The target was an acyl carrier protein from Bacillota.

Target sequence: MVLEKVIELLAEYKECDSSEIKADSTFDELELDSLDTVDLLMSFEDEFNVQLEMSEEIKTVADIVAVIEKQLA

Starting nanobody, numbered sequentially along the chain: QVQLVESGGGSVQAGGSLRLSCAASGTIDSIKVMGWFRQAPGKEREGVAALLTSGGRTYYADSVKGRFTVSLDNAKNTVYLQMNSLKPEDTALYYCAADKRYFVYRFRESHVAYWGQGTQVTVSA

Computed backbone of the complex, before any changes:
Amino acid sequence: MVLEKVIELLAEYKECDSSEIKADSTFDELELDSLDTVDLLMSFEDEFNVQLEMSEEIKTVADIVAVIEKQLA
Amino acid sequence: QVQLVESGGGSVQAGGSLRLSCAASGTIDSIKVMGWFRQAPGKEREGVAALLTSGGRTYYADSVKGRFTVSLDNAKNTVYLQMNSLKPEDTALYYCAADKRYFVYRFRESHVAYWGQGTQVTVSA
């Protein structure tokens, strides 16, 4: 649900097949820099109607999914 | 559906200025980024400048930084491109573009949801 949508948005942004993105994929492995991350976080905030901030502790797809799920609880 | 209508193109000598306009109409609430691409003859279309329609963030290609300024009049749903210190290499067909996602810093052709028809800018030496 949240994971699937996050992967879908990442694949749209990266212009790649969603099968190339896993929950344990890091932003570094996806070749996403700080500007990519800003663009993506704004899209996640809009999609889920949440507020997100970058953190050095958010490194993987699963990390951002956990943050989103916590706000939706 | 969103319609984008460009205007303001024309011919100018090097060093001159032009201001392009792009008026958006239709279901414009869905638009998060507006901006400009350009395509010179025989070249691929490239991003020039973009902004968030909510404000605060802009993108400029390195080749135009300091010379071009993108701006938005929210009351008219119109984005402008002020082009100063024009060079012959700025000669191109300039397209207004709109995106439904917030991809402003990585303003890419493949993310564009709506295109204008283009307005020609010609800069003579």
């Amino acid at each position: 649900m949240v994971l699937e949508k996050v992967i879908e948005l990442l694949a749209e942004y990266k212009e790649c097949d969603s099968s190339e993105i896993k929950a344990d994929s890091t932003f570094d492995e996806l070749e996403l820099d700080s500007l990519d991350t800003v663009d993506l976080l704004m899209s996640f905030e809009d999609e889920f109607n949440v507020q997100l901030e970058m953190s050095e502790e958010i490194k993987t797809v699963a990390d951002i999914v956990a943050v989103i799920e916590k706000q939706l609880a | 559906q969103v319609q984008l209508v460009e205007s303001g193109g024309g011919s100018v000598q090097a060093g001159g200025s032009l201001r392009l306009s792009c008026a958006a109409s239709g279901t414009i609430d869905s638009i998060k980024v507006m901006g400009w691409f350009r395509q010179a003859p025989g070249k691929e279309r490239e991003g020039v400048a973009a902004l968030l329609t909510s404000g605060g963030r802009t993108y400029y290609a390195d080749s135009v930084k300091g010379r071009f300024t993108v701006s938005l009049d929210n009351a008219k749903n119109t984005v402008y491109l002020q082009m100063n210190s024009l060079k012959p290499e700025d000669t191109a067909l300039y397209y207004c573009a709109a995106d439904k996602r917030y991809f402003v810093y990585r303003f890419r052709e493949s993310h564009v949801a709506y295109w204008g028809q283009g307005t020609q800018v010609t800069v003579s030496a």

All structures and changes in binding described here were computed by a model that scores predicted interfaces; none was measured.

## Mutant 1: Y102K, V104L, S110F

With Y102K, V104L and S110F in the nanobody's CDR3 loop, this mutant was inferior by the score to the starting design, which served as the first baseline, the best design so far. Neither had a reliably predicted binding pose, so no contacts could explain the decline.

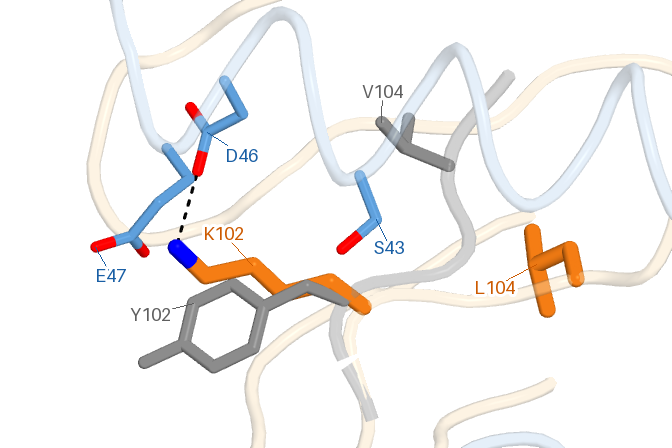
Y102K and V104L near target Ser43, Asp46 and Glu47, with the old binder laid onto the new pose, old side chains in gray, new ones in orange and target residues in blue. Here and below, any dashes link polar atoms that lie close in one sampled model; the text goes by what most predictions agree on, which may be fewer bonds.

## Mutant 2: Y102P

Y102P alone left the score about level. Proline removed an aromatic ring and restricted the CDR3 backbone, but the nanobody's placement remained uncertain, and the baseline kept Tyr102.

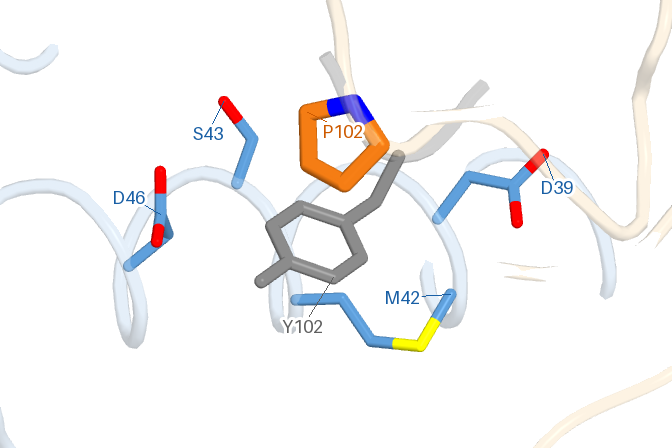
Y102P beside target Asp39, Met42, Ser43 and Asp46.

## Mutant 3: Y102S, V104F, Y105R

The CDR3 combination Y102S, V104F and Y105R proved inferior by the score. It removed two aromatic rings, introduced another and added a positive charge. Without a dependable pose, the loss could not be traced to any one of these changes.

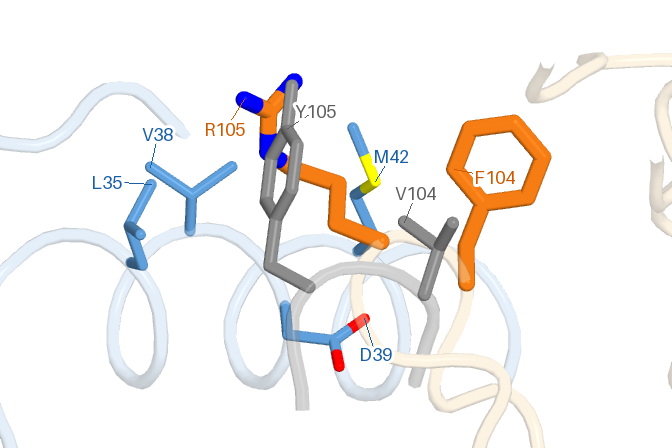
Y105R and V104F beside target Leu35, Val38, Asp39 and Met42.

## Mutant 4: L52E, Y105G, R106K

Pairing L52E in CDR2 with Y105G and R106K in CDR3 also gave an inferior score. Glutamate added negative charge against an already acidic target, and glycine may have loosened the loop. Both were only possible causes, since the complex was still poorly defined.

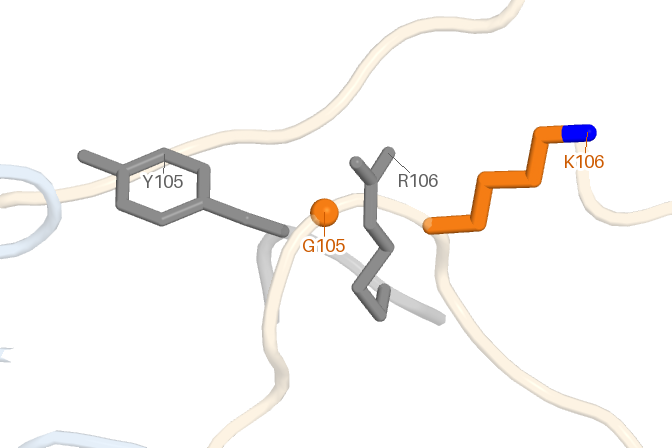
R106K and Y105G with the old binder laid onto the new pose and no target residue near enough to draw.

## Mutant 5: R101T, F103M, Y105Q

R101T, F103M and Y105Q together scored below the baseline. CDR3 gave up a positive charge and two aromatic side chains, but again there were no trustworthy contacts to show which mattered.

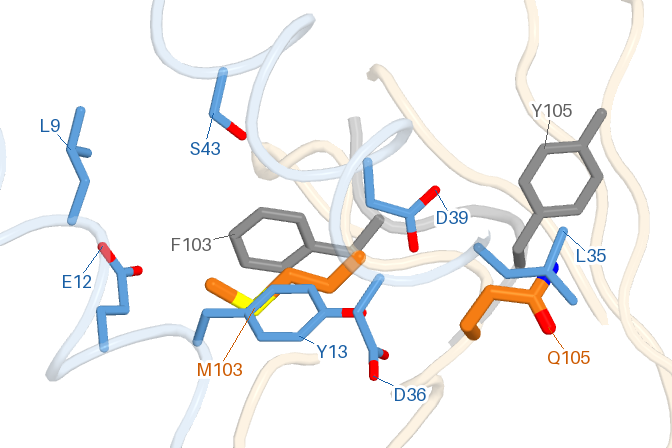
Y105Q and F103M with target Leu9, Glu12, Tyr13, Leu35, Asp36, Asp39 and Ser43.

## Mutant 6: H111F

H111F made essentially no difference to the score. A more hydrophobic ring late in CDR3 did not by itself settle the nanobody on the target, and the mutation was not kept.

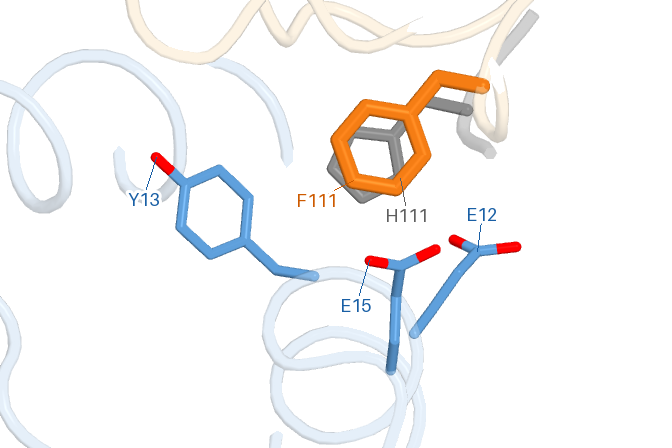
H111F near target Glu12, Tyr13 and Glu15.

## Mutant 7: Y102E

By the score, the single CDR3 mutation Y102E was inferior. Repulsion from the acidic target was conceivable, but the pose was too uncertain to confirm it. The starting design remained the baseline.

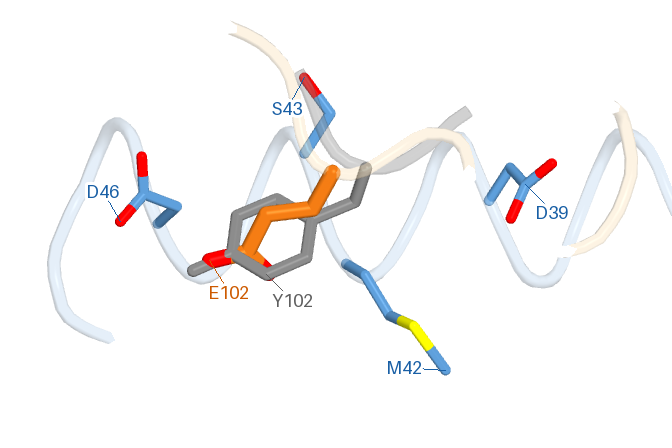
Y102E beside target Asp39, Met42, Ser43 and Asp46.

## Mutant 8: D99L, F103W, H111F

The CDR3 mutations D99L, F103W and H111F were superior by the score and formed the new baseline. For the first time, the model placed the nanobody with confidence. Its Trp103 lay against target Glu12, Tyr13 and Asp39 and hydrogen-bonded to Ser43, while Phe111 also rested on target Tyr13. Leu99 made no consistent contact with the target.

Tryptophan offers both a broad ring and a hydrogen-bond donor, which plausibly suited this partly polar patch. Because H111F alone had been neutral, the gain apparently needed at least one of the other two mutations, although this mutant could not separate them.

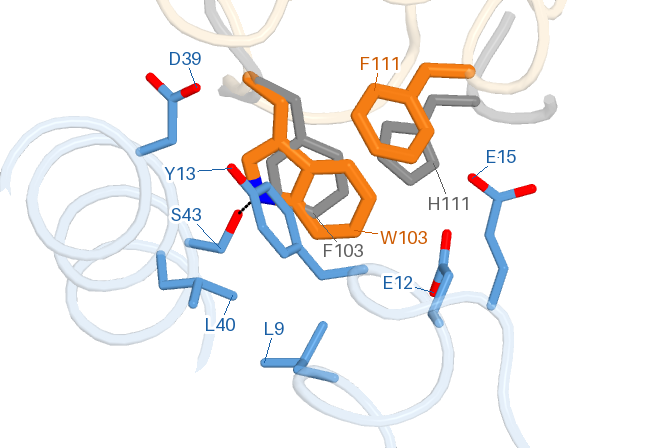
F103W and H111F with target Leu9, Glu12, Tyr13, Glu15, Asp39, Leu40 and Ser43.

## Mutant 9: Y102S, V104L, Y105R

Adding Y102S, V104L and Y105R to CDR3 gave a superior score, and all three were carried forward. The nanobody's Tyr105 had lain along target Leu35, Val38 and Asp39. Arg105 retained the Leu35 and Asp39 contacts and a backbone hydrogen bond to Asp39, while adding salt bridges to Asp33 and Asp36. Those two target residues lost their contacts with the nanobody's Arg106, and its Arg57 gained a salt bridge to Asp39.

Leu104 preserved valine's backbone hydrogen bond to target Asp39. Ser102 only grazed the target, giving up tyrosine's packing on Met42 and Asp46 and its hydrogen bond to Asp46. Better charge pairing may have outweighed that loss. Each mutation had appeared in an earlier, inferior mutant, a reminder that results depended on the surrounding sequence.

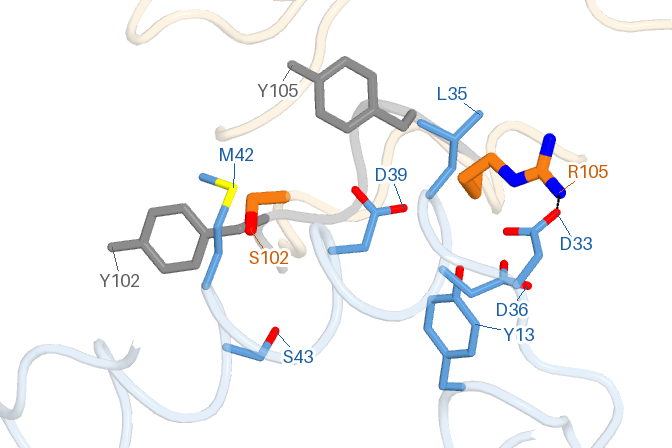
Y105R and Y102S with target Tyr13, Asp33, Leu35, Asp36, Asp39, Met42 and Ser43.

## Mutant 10: S102P

S102P was superior by the score and entered the baseline. Where serine had only brushed the surface, the nanobody's Pro102 sat against target Met42 and Ser43. Nearby, the nanobody's Lys32 gained a salt bridge to target Asp46, and Arg106 took over the bridge to Asp36 from Arg105.

Proline's compact, nonpolar ring probably fitted the methionine better and may have steadied CDR3. It had offered no advantage over tyrosine in the starting design, perhaps because that loop had no settled position on the target.

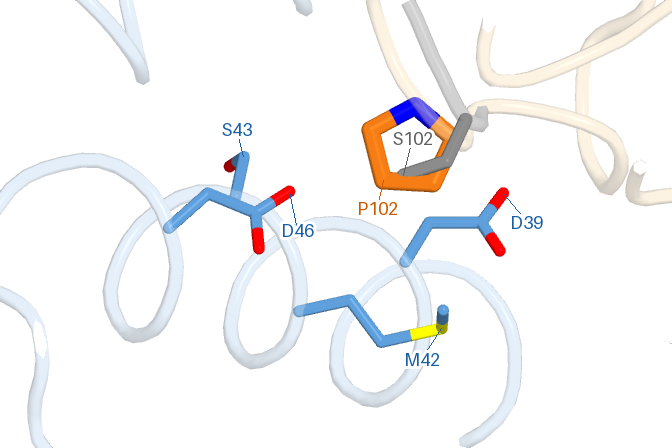
S102P beside target Asp39, Met42, Ser43 and Asp46.

## Mutant 11: R106I, S110L, F111N

The CDR3 set R106I, S110L and F111N was far inferior by the score. Ile106 still touched target Tyr13 but lost arginine's salt bridge to Asp36 and its hydrogen bond to the Glu31 backbone. Leu110 could not reproduce serine's hydrogen bond to target Glu15, and Asn111 lost phenylalanine's packing on Tyr13 and Glu15.

Removing a like-charge approach to target Lys14 and restoring the Arg105 bridge to Asp36 evidently did not compensate. With three positions losing contacts at once, none could be singled out.

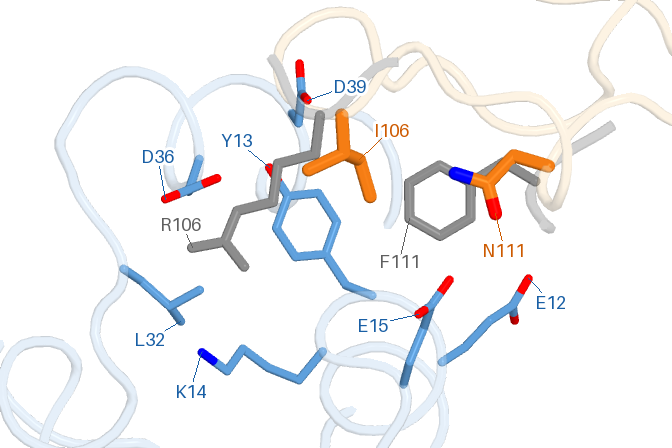
R106I and F111N with target Glu12, Tyr13, Lys14, Glu15, Leu32, Asp36 and Asp39.

## Mutant 12: R57Y

R57Y in CDR2 produced a superior score and was retained. The nanobody's Arg57 had formed a salt bridge with target Asp39, whereas Tyr57 had no persistent target contact, so the position's own contacts did not explain the gain.

The benefit may have come through CDR3. There, Trp103 gained a hydrogen bond to the backbone of target Asp39, and Arg105 shifted away from Asp33 and Asp36 to pack on Val38 and Asp39. Removing a competing arginine possibly let the loop fit more closely around Asp39.

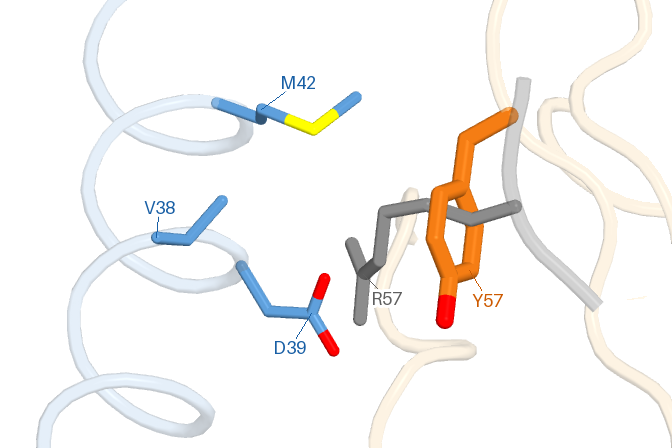
R57Y near target Val38, Asp39 and Met42.

## Mutant 13: R108Q

With R108Q in CDR3, the score was far inferior to the baseline's. The nanobody's Arg108 had made a salt bridge to target Glu15, and glutamine reached the same residue with only a hydrogen bond. Contacts also shifted along the loop, with Arg105 losing its packing on target Val38 and its salt bridge to Asp39. This single mutation suggested that the positive charge mattered, both for pairing with Glu15 and perhaps for holding CDR3 in place.

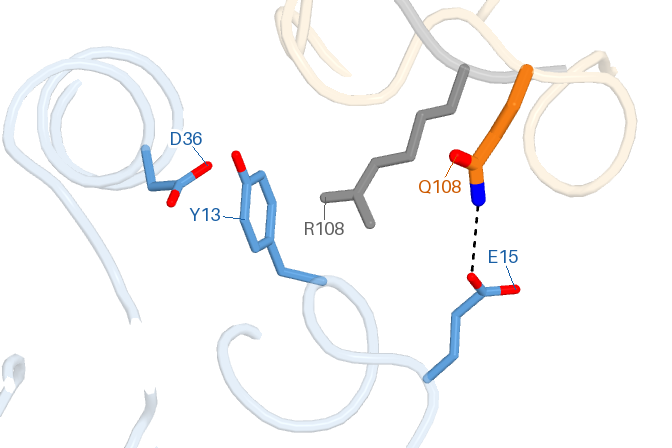
R108Q with target Tyr13, Glu15 and Asp36.

## Mutant 14: P102A, R105I, S110D

Combining P102A, R105I and S110D in CDR3 lowered the score sharply. Ala102 kept proline's contacts with target Met42 and Ser43. Ile105 preserved arginine's packing and backbone hydrogen bond and even reached Met42, but it could not form the salt bridge to target Asp39. Asp110 replaced serine's hydrogen bond to target Glu15 with two negative charges close together, and Trp103 lost its bond to the Asp39 backbone.

The poorer charge match was a likely cause, though losing proline's rigidity may have contributed. Extra hydrophobic contact with Met42 did not rescue the mutant.

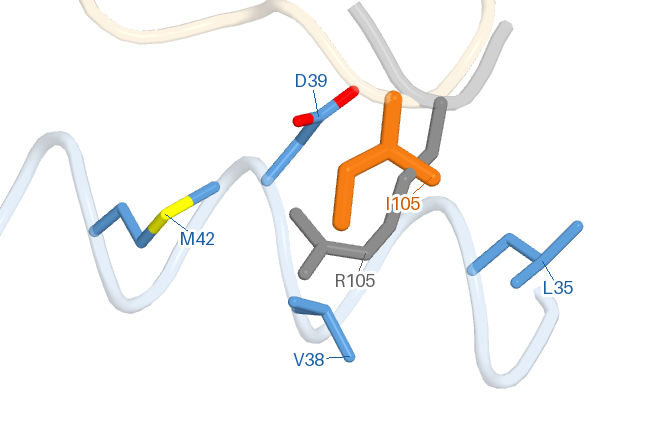
R105I beside target Leu35, Val38, Asp39 and Met42.

## Mutant 15: R101Y, R108F, F111M

R101Y, R108F and F111M, all in CDR3, made a mutant far inferior by the score. Tyr101 touched target Leu9 and Glu12 but lacked arginine's salt bridge to Glu12. Phe108 lost the bridge to target Glu15 and found no stable contact in its place, while Met111 continued to pack on Tyr13. The loss of two salt bridges was the most plausible explanation, consistent with R108Q, although the share due to position 101 remained unknown.

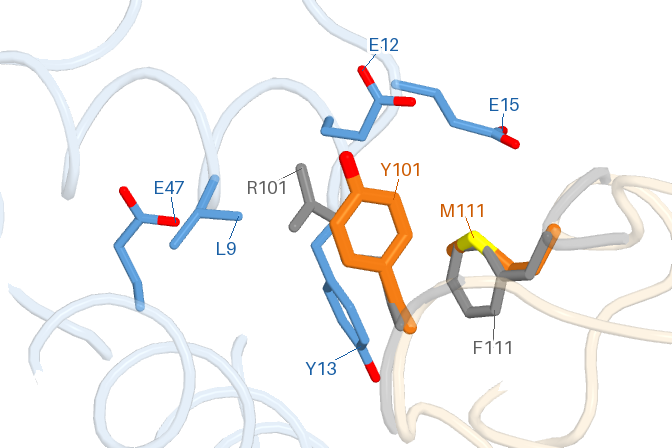
R101Y and F111M with target Leu9, Glu12, Tyr13, Glu15 and Glu47.

## Mutant 16: W103F

Returning CDR3 position 103 to its starting residue with W103F gave a far inferior score. Phenylalanine still packed on target Tyr13, Asp39, Leu40 and Ser43, but it no longer reached Glu12 and lost the hydrogen bonds to Ser43 and the Asp39 backbone. A new salt bridge from the nanobody's Arg101 to target Glu47 did not offset this. An aromatic ring alone was apparently insufficient, and tryptophan's size and hydrogen bonding probably both helped.

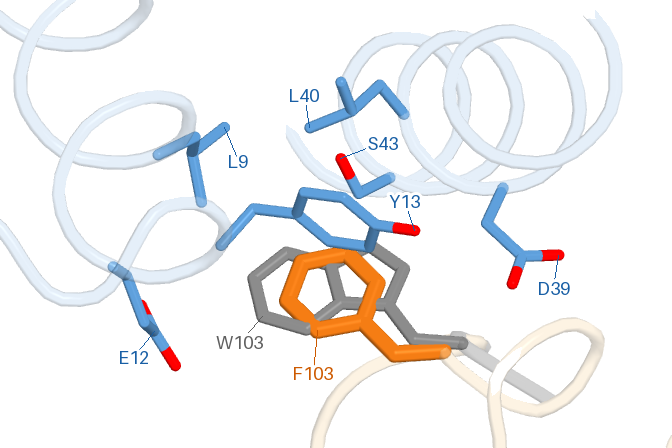
W103F with target Leu9, Glu12, Tyr13, Asp39, Leu40 and Ser43.

## The final design and the target's preferences

Mutant 12 was the best design overall, far superior to the start by the score and with a confidently predicted interface. It carried R57Y, D99L, Y102P, F103W, V104L, Y105R and H111F.

Final sequence: QVQLVESGGGSVQAGGSLRLSCAASGTIDSIKVMGWFRQAPGKEREGVAALLTSGGYTYYADSVKGRFTVSLDNAKNTVYLQMNSLKPEDTALYYCAALKRPWLRRFRESFVAYWGQGTQVTVSA

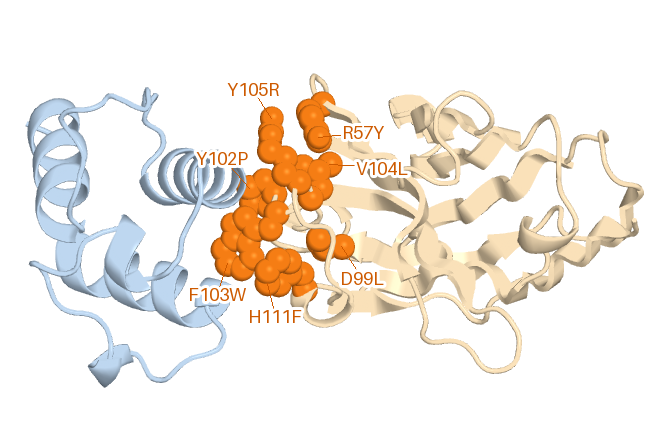
The final complex, with the target in pale blue, the nanobody in pale orange and the side chains that differ from the start as orange spheres.

The predictions favored a CDR3 that combined a tryptophan anchor with arginines matched to the target's acidic residues. Trp103 packed among target Glu12, Tyr13, Asp39, Leu40 and Ser43 and made two hydrogen bonds. Around it, Arg101 paired with target Glu12, Arg105 with Asp39, Arg106 with Asp33 and Asp36, and Arg108 with Glu15. Single mutations supported Trp103 and Arg108 most directly, while the evidence for the other arginines came from combined changes.

Nonpolar side chains completed the modelled interface, with Pro102 and CDR2's Leu52 on target Met42 and Phe111 on Tyr13. The small, neutral Ser110 hydrogen-bonded to target Glu15, and the backbone at nanobody positions 104 and 105 bonded to Asp39.

The predictions argued against shrinking Trp103, neutralizing the CDR3 arginines or placing an acidic residue beside target Glu15. Positive charge was not favored everywhere, however: at position 57, tyrosine scored better than arginine despite giving up a salt bridge.